# Refining a minibinder against secoisolariciresinol dehydrogenase

The target was secoisolariciresinol dehydrogenase from Fabaceae.

Target sequence: MASVSAVSAFVKRLEGKVAIITGGASGLGAATARLFSKHGAKVVIADIQDDLGLSVAKDLESASYVHCDVTKEEDVENAVNTTVSKHGKLDIMLNNAGISDKIKTSILDKTTTSLILRE

Starting minibinder: MSRRAIELEVPPGNATPEEVERYVSDAVEEAARRYEVSEEDRERLRREFRDILRIFVENAEIGERLYGKLIVIPPDLRRA

This is the structural model for those sequences.
């Protein structure tokens, strides 16, 4: 008789993954940060709300905070570079803050290209 | 040579397994257009993308509020 209850224990879907969550210091972003952390992710909270972001990061087993205004290209580059420096990679970026995901995608593409060239 | 991040859309919070697979397939095919993607890489990407999206479907309170947002997946840093 095969057990169909694969959910007798919580399934960690993001074990070992490294994620940046923009707007992660409050509201929906903080909830997502906690959820990703519960799923085994290492979470970097990228926000402008320093006290709140640090508080969320402290509540989580493997999380950190970086000040990041998503409308500023240099802040997004710093968030990515800090994440890669700390964790060796970046797997997921949830663009929760701001209106235009294409701006953040363009900056990530530029930063990733720079990392490749340094090798 | 520019490497482009892959955009994975967050589906509606009540997405069916079939709808999740459509979102996954769209993202994998976009990746395949941008890079040489082996069959093994396609299977890996599908599994990874599915895992991400299932979190939002299984947590509809969050997933419904993120519907339409993009998850940005950086490309493999090694050359294709």
């Amino acid at each position: 008789m095969a057990s169909v209850s694969a959910v007798s224990a919580f399934v960690k879907r993001l074990e070992g993954k490294v994620a940046i969550i923009t707007g992660g210091a409050s509201g929906l972003g903080a909830a997502t940060a906690r959820l990703f952390s519960k799923h085994g992710a290492k979470v970097v909270i990228a926000d402008i709300q320093d006290d709140l972001g640090l508080s969320v990061a402290k509540d989580l087993e493997s999380a950190s905070y970086v000040h990041c205004d998503v409308t500023k290209e240099e802040d997004v580059e710093n968030a990515v570079n800090t994440t890669v420096s700390k964790h060796g990679k970046l797997d997921i970026m949830l663009n929760n803050a701001g209106i235009s995901d294409k701006i953040k995608t363009s900056i990530l593409d530029k930063t990733t290209t720079s990392l490749i060239l340094r090798e | 040579m520019s490497r482009r991040a892959i955009e994975l859309e967050v589906p509606p919070g009540n997405a069916t397994p079939e709808e999740v697979e459509r979102y996954v397939s769209d993202a994998v095919e976009e990746a395949a257009r941008r890079y040489e993607v082996s069959e093994e890489d396609r299977e890996r990407l599908r599994r990874e993308f599915r895992d991400i999206l299932r979190i939002f479907v299984e947590n509809a309170e969050i997933g419904e509020r993120l519907y339409g947002k993009l998850i940005v997946i950086p490309p493999d840093l090694r050359r294709a």

Every gain, loss and neutral result below, like every structure, was computed rather than measured.

## The binder's N-terminal loop and strand

The first step, R3I/L66F, decreased predicted affinity. In the binder's N-terminal loop, Arg3 had made a backbone hydrogen bond to target Thr113 and rested against Ile116, whereas Ile3 only grazed Thr112. In another binder loop, Phe66 kept leucine's contact with target Leu28 and added Leu94. The pose shifted, and binder Arg4 and Ala5 lost their contacts with target Asp109, so a looser N-terminus may have outweighed the new packing. The starting design remained the baseline.

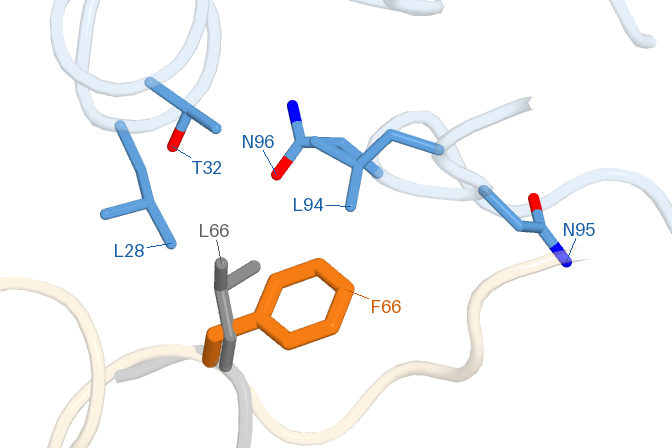
L66F near target Leu28 and Leu94, with the old side chain in gray, the new one in orange and target residues in blue. Here and below, any dashes link polar atoms that lie close in one sampled model; the text goes by what most predictions agree on, which may be fewer bonds.

A32R/K69Q brought a predicted gain and became the baseline. Position 32, in the binder's first helix, had no stable target contact before or after. On the binder's strand, Lys69 had only brushed the target, but Gln69 hydrogen-bonded to target Asn95, paired with its backbone, lay against Lys102 and bonded to the backbone of Ile103. Backbone pairing with Asn95 thus passed from binder Leu70 to Gln69, while binder Ile71 paired with target Met93. This reseating of the strand plausibly helped, although neither replacement was tested alone.

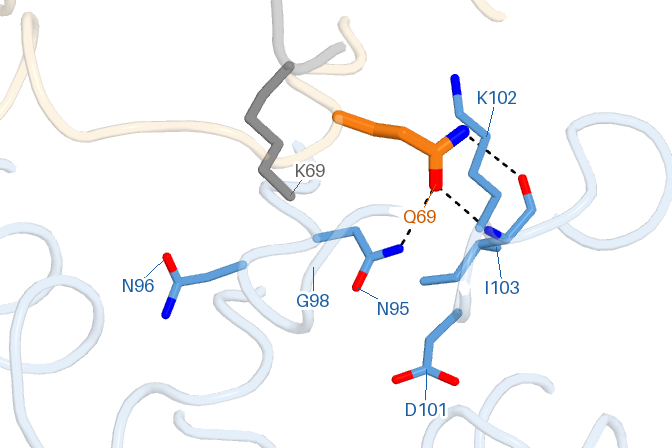
K69Q among target Asn95, Asn96, Lys102 and Ile103.

With I62F/Q69Y, predicted affinity decreased sharply, and the pair was dropped. Ile62, in the binder's third helix, had touched Ala31 and Leu35 on a target helix, and the larger Phe62 also reached Leu28 and Thr32. Binder Tyr69 kept the bonds to target Asn95 but exchanged Lys102 and Ile103 for Lys104. The rings may have fitted awkwardly, but the contacts do not explain so large a loss.

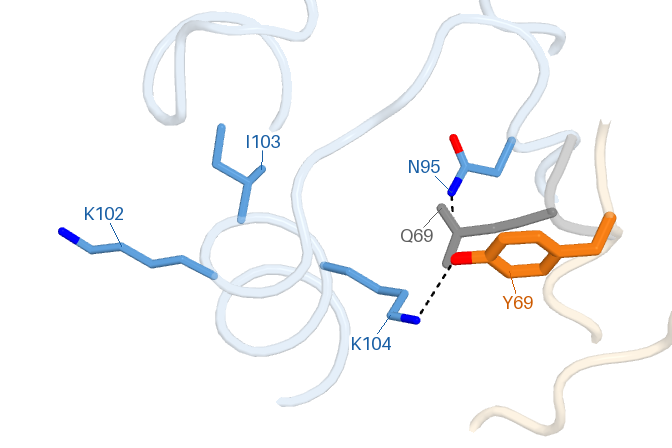
Q69Y beside target Asn95, Lys102, Ile103 and Lys104.

E7D/L70Q left predicted affinity about the same, so the baseline stood. Binder Glu7 had formed a salt bridge with target Lys102, which the shorter Asp7 did not maintain. On the binder's strand, polar Gln70 gave up leucine's packing against target Leu94 and only skimmed Asn95. As the pose shifted, binder Gln69 lost its bonds to Asn95, but binder Val72 paired with target Met93 and binder Pro74 met target Leu90, perhaps in compensation.

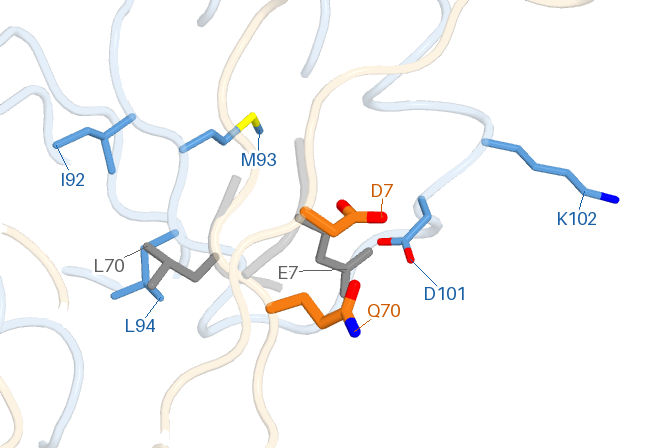
L70Q and E7D with target Ile92, Met93, Leu94, Asp101 and Lys102.

## The second helix and the strand

F56R/I71L produced a large predicted loss and was discarded. Phe56, in the binder's second helix, had nestled against target Thr32 and Phe36, whereas Arg56 found no lasting partner. On the binder's strand, Leu71 preserved the backbone pairing and packing with target Met93 but lost Leu108. Replacing an aromatic ring with a charge at a largely nonpolar surface seems the likelier cause, though the two effects were not separated.

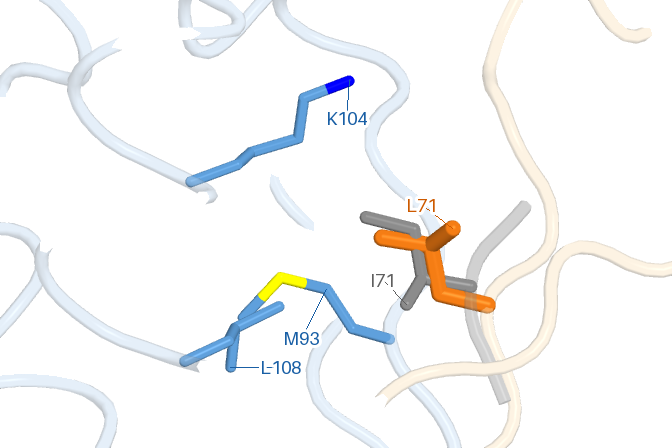
I71L near target Met93, Lys104 and Leu108.

Predicted affinity also decreased steeply with N59Q/Q69Y, leaving the baseline in place. Gln59, in a binder loop, leaned on target Leu35 just as asparagine had. Binder Tyr69 retained only the backbone pairing with target Asn95, losing glutamine's other contacts. Both designs containing Tyr69 had now fared badly, which suggests that a slim, flexible amide suited this target loop better than a ring, although each carried a second replacement.

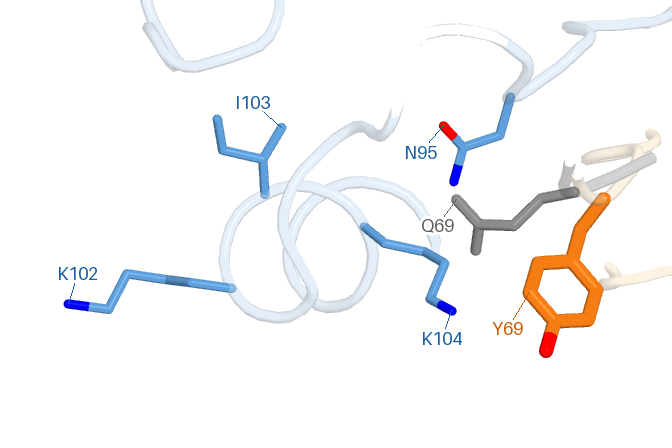
Q69Y with target Asn95 and the stretch from Lys102 to Lys104.

## Around target Arg13 and the binder's loops

The step R3I/D51Q was about neutral for predicted affinity and was not kept. Binder Arg3 had rested on target Thr113, which Ile3 scarcely reached. In the binder's second helix, Asp51 had formed a salt bridge with target Arg13, and Gln51 replaced it with a hydrogen bond while keeping the packing. A neutral polar partner for the arginine appeared to be enough here.

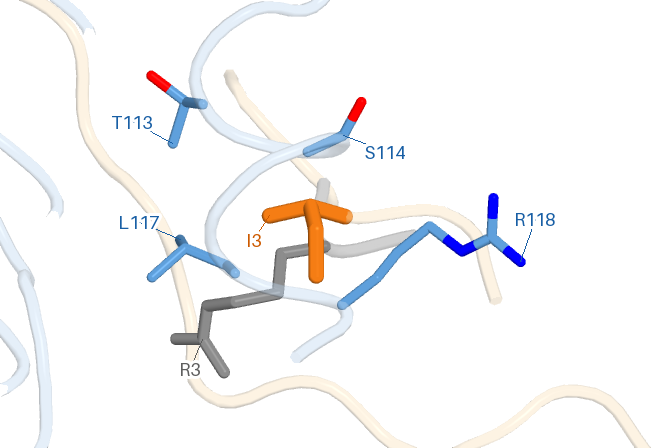
R3I near target Thr113, Ser114, Leu117 and Arg118, with the old binder laid onto the new pose.

E58R/G68N caused a large decrease in predicted affinity and was rejected. Binder Glu58 had made another salt bridge from the second helix to target Arg13, and Arg58 instead put two positive charges close together. In the loop before the binder's strand, Gly68 had lightly touched target Asn95, while Asn68 held no stable contact. Repulsion is a natural explanation, though losing glycine's backbone freedom may have contributed.

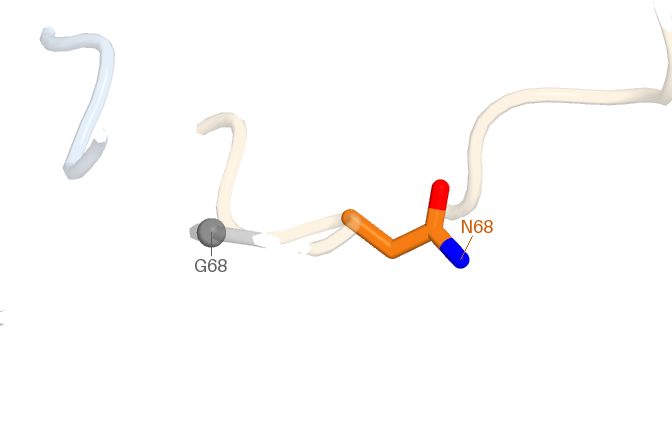
G68N, with the old binder overlaid on the new pose and no target residue near enough to draw.

R3S/I71P likewise gave a large predicted loss and went no further. Binder Ser3 lost arginine's packing against target Thr113 and only grazed Ile116. Binder Pro71 lost the backbone bond to target Met93, along with isoleucine's packing against Met93 and Leu108, and the binder adopted a different pose. Proline has no backbone NH to donate and fits poorly within a paired strand, so it probably disrupted this edge of the interface.

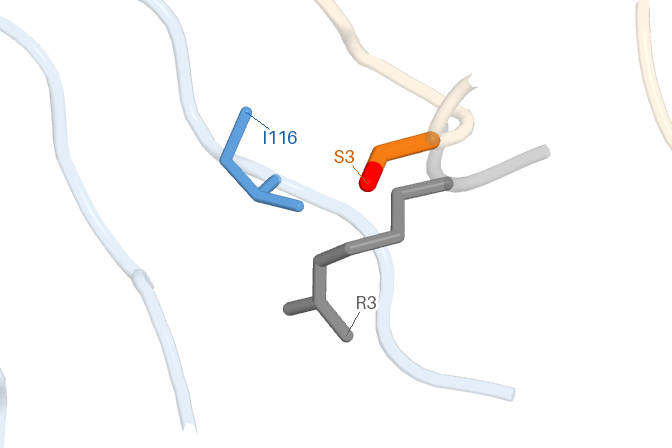
R3S beside target Ile116, with the old binder superimposed on the new pose.

After N59Y/R65L, predicted affinity was far lower, and the baseline was again unchanged. Binder Tyr59 still touched target Leu35, and Leu65, in the binder's third helix, still touched target Leu28. The pose shifted, however, separating binder Phe56 from target Thr32 and altering the strand pairing. Both larger side chains tried at position 59 had accompanied large losses, so room there may be limited, though neither was isolated.

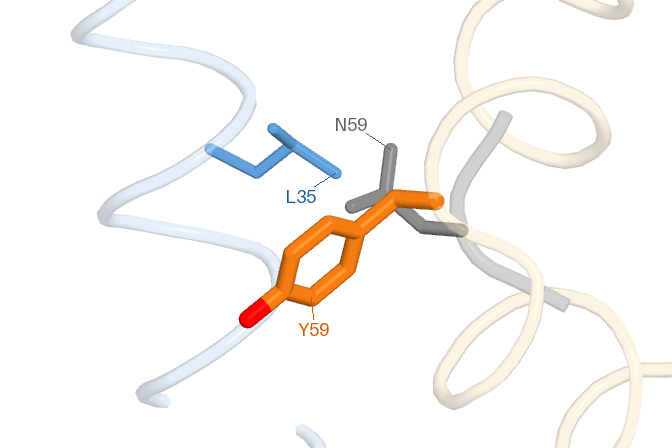
N59Y against target Leu35, with the old binder laid onto the new pose.

R3Y/R54K made no appreciable difference to predicted affinity and was set aside. Binder Tyr3 left target Thr113 for Val84 and Lys89, trading one patch for another. In the binder's second helix, Lys54 lay against target Arg13 as arginine had, preserving both the packing and the nearby positive charge.

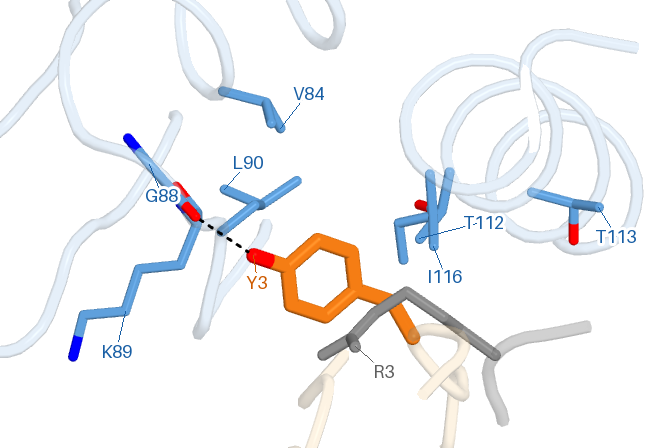
R3Y among target Val84, Lys89 and Thr113.

D51Y/E58R decreased predicted affinity greatly and was not adopted. Binder Asp51 and Glu58 had both formed salt bridges with target Arg13, and neither new side chain kept a steady hold on the target. The pose shifted, and binder Ile52 also came away from target Ile92. Together with the earlier Arg58 result, this suggests that acidic or polar partners for Arg13 helped position the second helix.

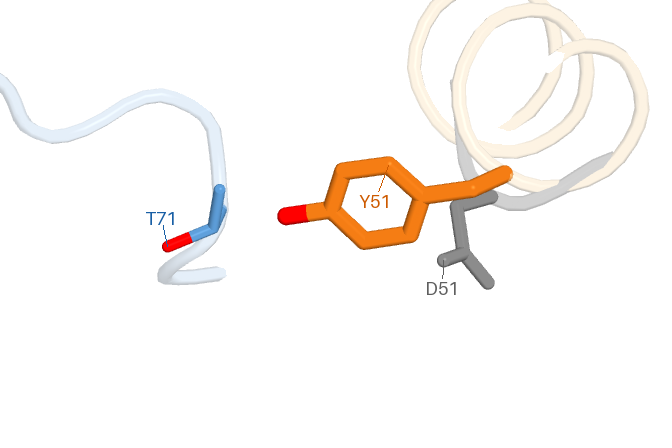
D51Y with target Thr71, the old binder overlaid on the new pose.

## The nonpolar patch and the ends of the strand

A5G/I55V increased predicted affinity, and both replacements joined the baseline. Binder Ala5 had touched target Thr105 and made a backbone hydrogen bond to Asp109, whereas Gly5 had no lasting contact. In the binder's second helix, Val55 kept isoleucine's contacts with target Arg13, Leu14, Leu35 and His39 and added Phe36. The smaller branched side chain may have let the helix sit more snugly, though Gly5 could share the credit. The gain came despite binder Glu7 and Gln69 letting go of target Lys102, and Gln69 of Ile103, so those contacts appeared dispensable.

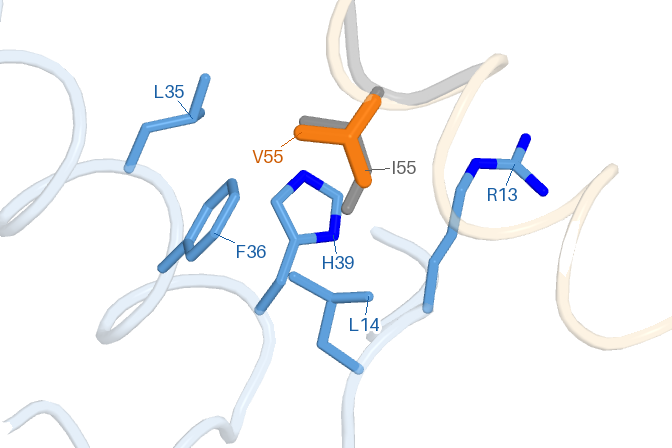
I55V among target Arg13, Leu14, Leu35, Phe36 and His39, with the old binder laid onto the new pose.

Against this new baseline, G68A/I73Y left predicted affinity essentially level and was not retained. Binder Ala68 packed against target Leu94 and Asn96, where glycine had merely brushed Asn95. On the binder's strand, Tyr73 kept isoleucine's packing with target Leu90 and Asp91 and its backbone bond to Asp91, while extending to Met93, Thr112 and Ile116. Touching more of the target brought no evident benefit.

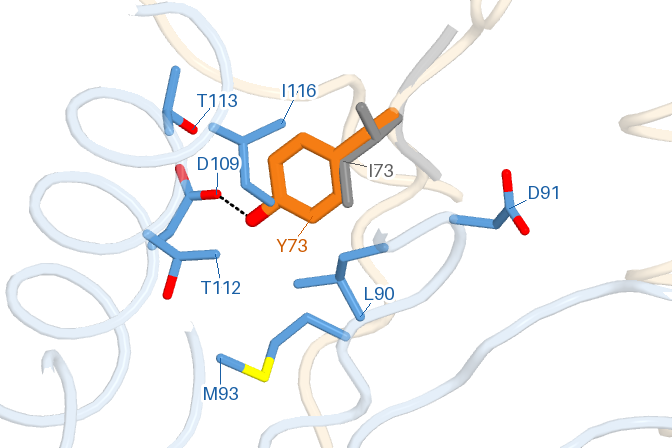
I73Y near target Leu90, Asp91, Met93, Thr112 and Ile116, with the old binder superimposed on the new pose.

F56D/I73Y led to a large predicted loss and was dropped. Binder Tyr73 again kept the strand contacts and reached further, this time hydrogen-bonding to target Asp109. Binder Asp56 lost phenylalanine's packing against target Thr32 and Phe36, and in the shifted pose binder Ile62 and Arg65 left the same target helix. Since Tyr73 had been tolerated in the previous step, losing Phe56 was the probable cause. Charges of both signs had now failed to engage this patch.

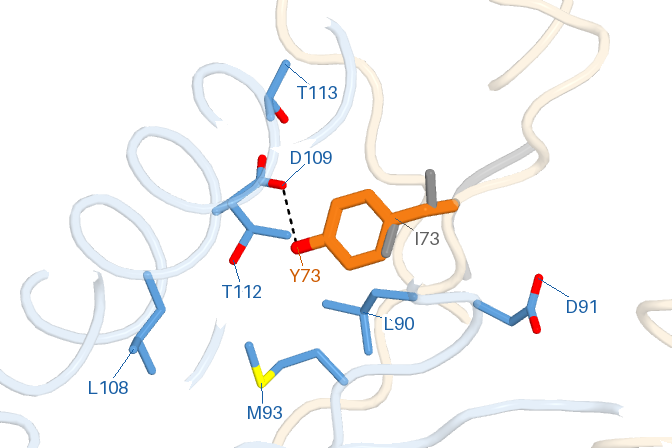
I73Y with target Leu90, Asp91, Met93, Asp109 and Thr112, the old binder overlaid on the new pose.

Predicted affinity decreased with R54E/G68H, so the baseline held. Binder Glu54 still lay against target Arg13 and removed the like-charge pairing, but formed no salt bridge. Binder His68 exchanged glycine's faint contact with target Asn95 for packing and a hydrogen bond with Asn96. Both changes look favorable, and the contacts leave the loss unexplained.

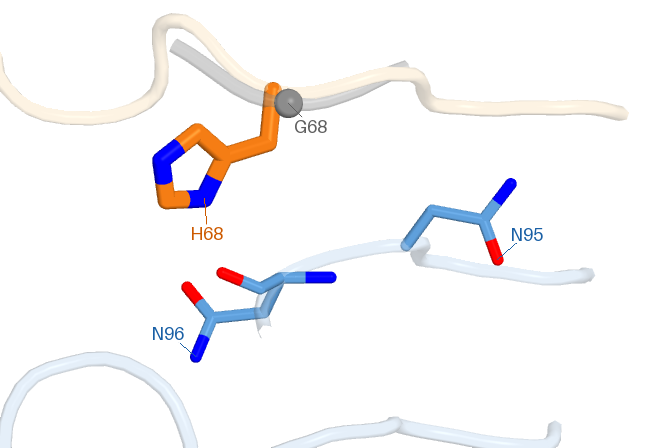
G68H beside target Asn95 and Asn96.

R54L/I73Y yielded neither a clear predicted gain nor a loss, and was not carried forward. Binder Leu54 kept the packing against target Arg13 without the positive charge. Binder Tyr73 retained the strand contacts and added target Met93, Thr112, Thr113 and a hydrogen bond to Asp109. Unless their effects cancelled, neither the charge at position 54 nor the extra reach at 73 mattered much.

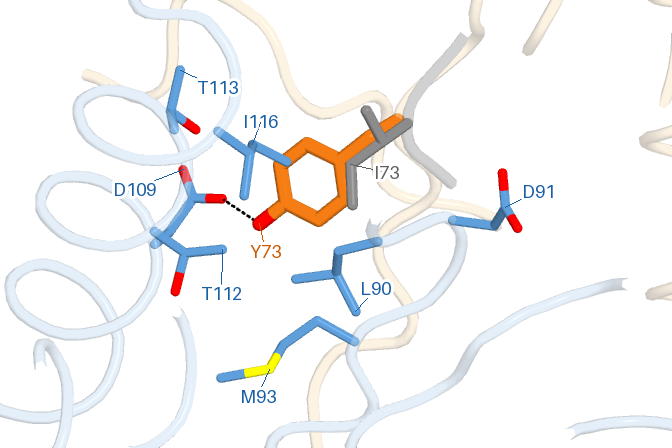
I73Y among target Leu90, Asp91, Met93, Asp109, Thr112 and Thr113, with the old binder laid onto the new pose.

## The whole interface

The best design overall carried A5G/A32R/I55V/K69Q. Its predicted affinity was higher than that of the starting design, and its interface was modelled with confidence.

Final sequence: MSRRGIELEVPPGNATPEEVERYVSDAVEEARRRYEVSEEDRERLRREFRDILRVFVENAEIGERLYGQLIVIPPDLRRA

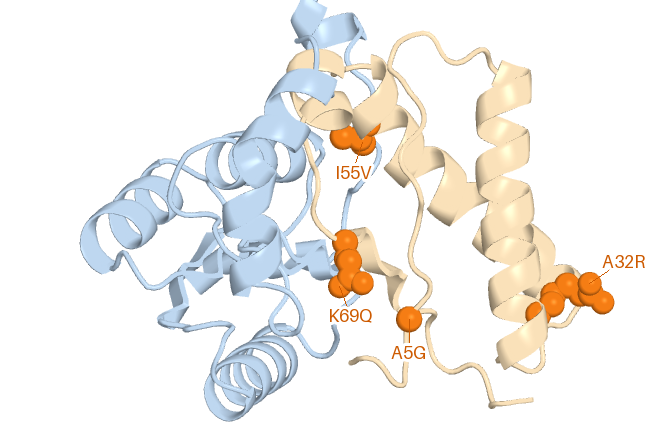
The final complex, with the target in pale blue, the binder in pale orange and the side chains that differ from the start as orange spheres.

The predictions favor a binder that covers the nonpolar face of the target helix running through Leu28, Leu35 and Phe36. That meant an aromatic Phe56 against target Thr32 and Phe36, a compact branched Val55 beside it, and support from binder Asn59, Ile62, Arg65 and Leu66. Nearby, they favor acidic partners for target Arg13 at binder positions 51 and 58, although glutamine appeared acceptable at 51. They also favor a binder strand that pairs with the target backbone, through Gln69 with target Asn95, Ile71 with target Met93 and Ile73 with target Asp91.

With the caution that every replacement was tested in a pair, the predictions argue against a charge at binder position 56, arginine at 58, proline at 71, tyrosine at 69 and larger side chains at 59. Added bulk at 68 and 73 could reach more of the target but brought no predicted gain, so the priorities are the nonpolar fit, the partners for target Arg13 and an intact strand.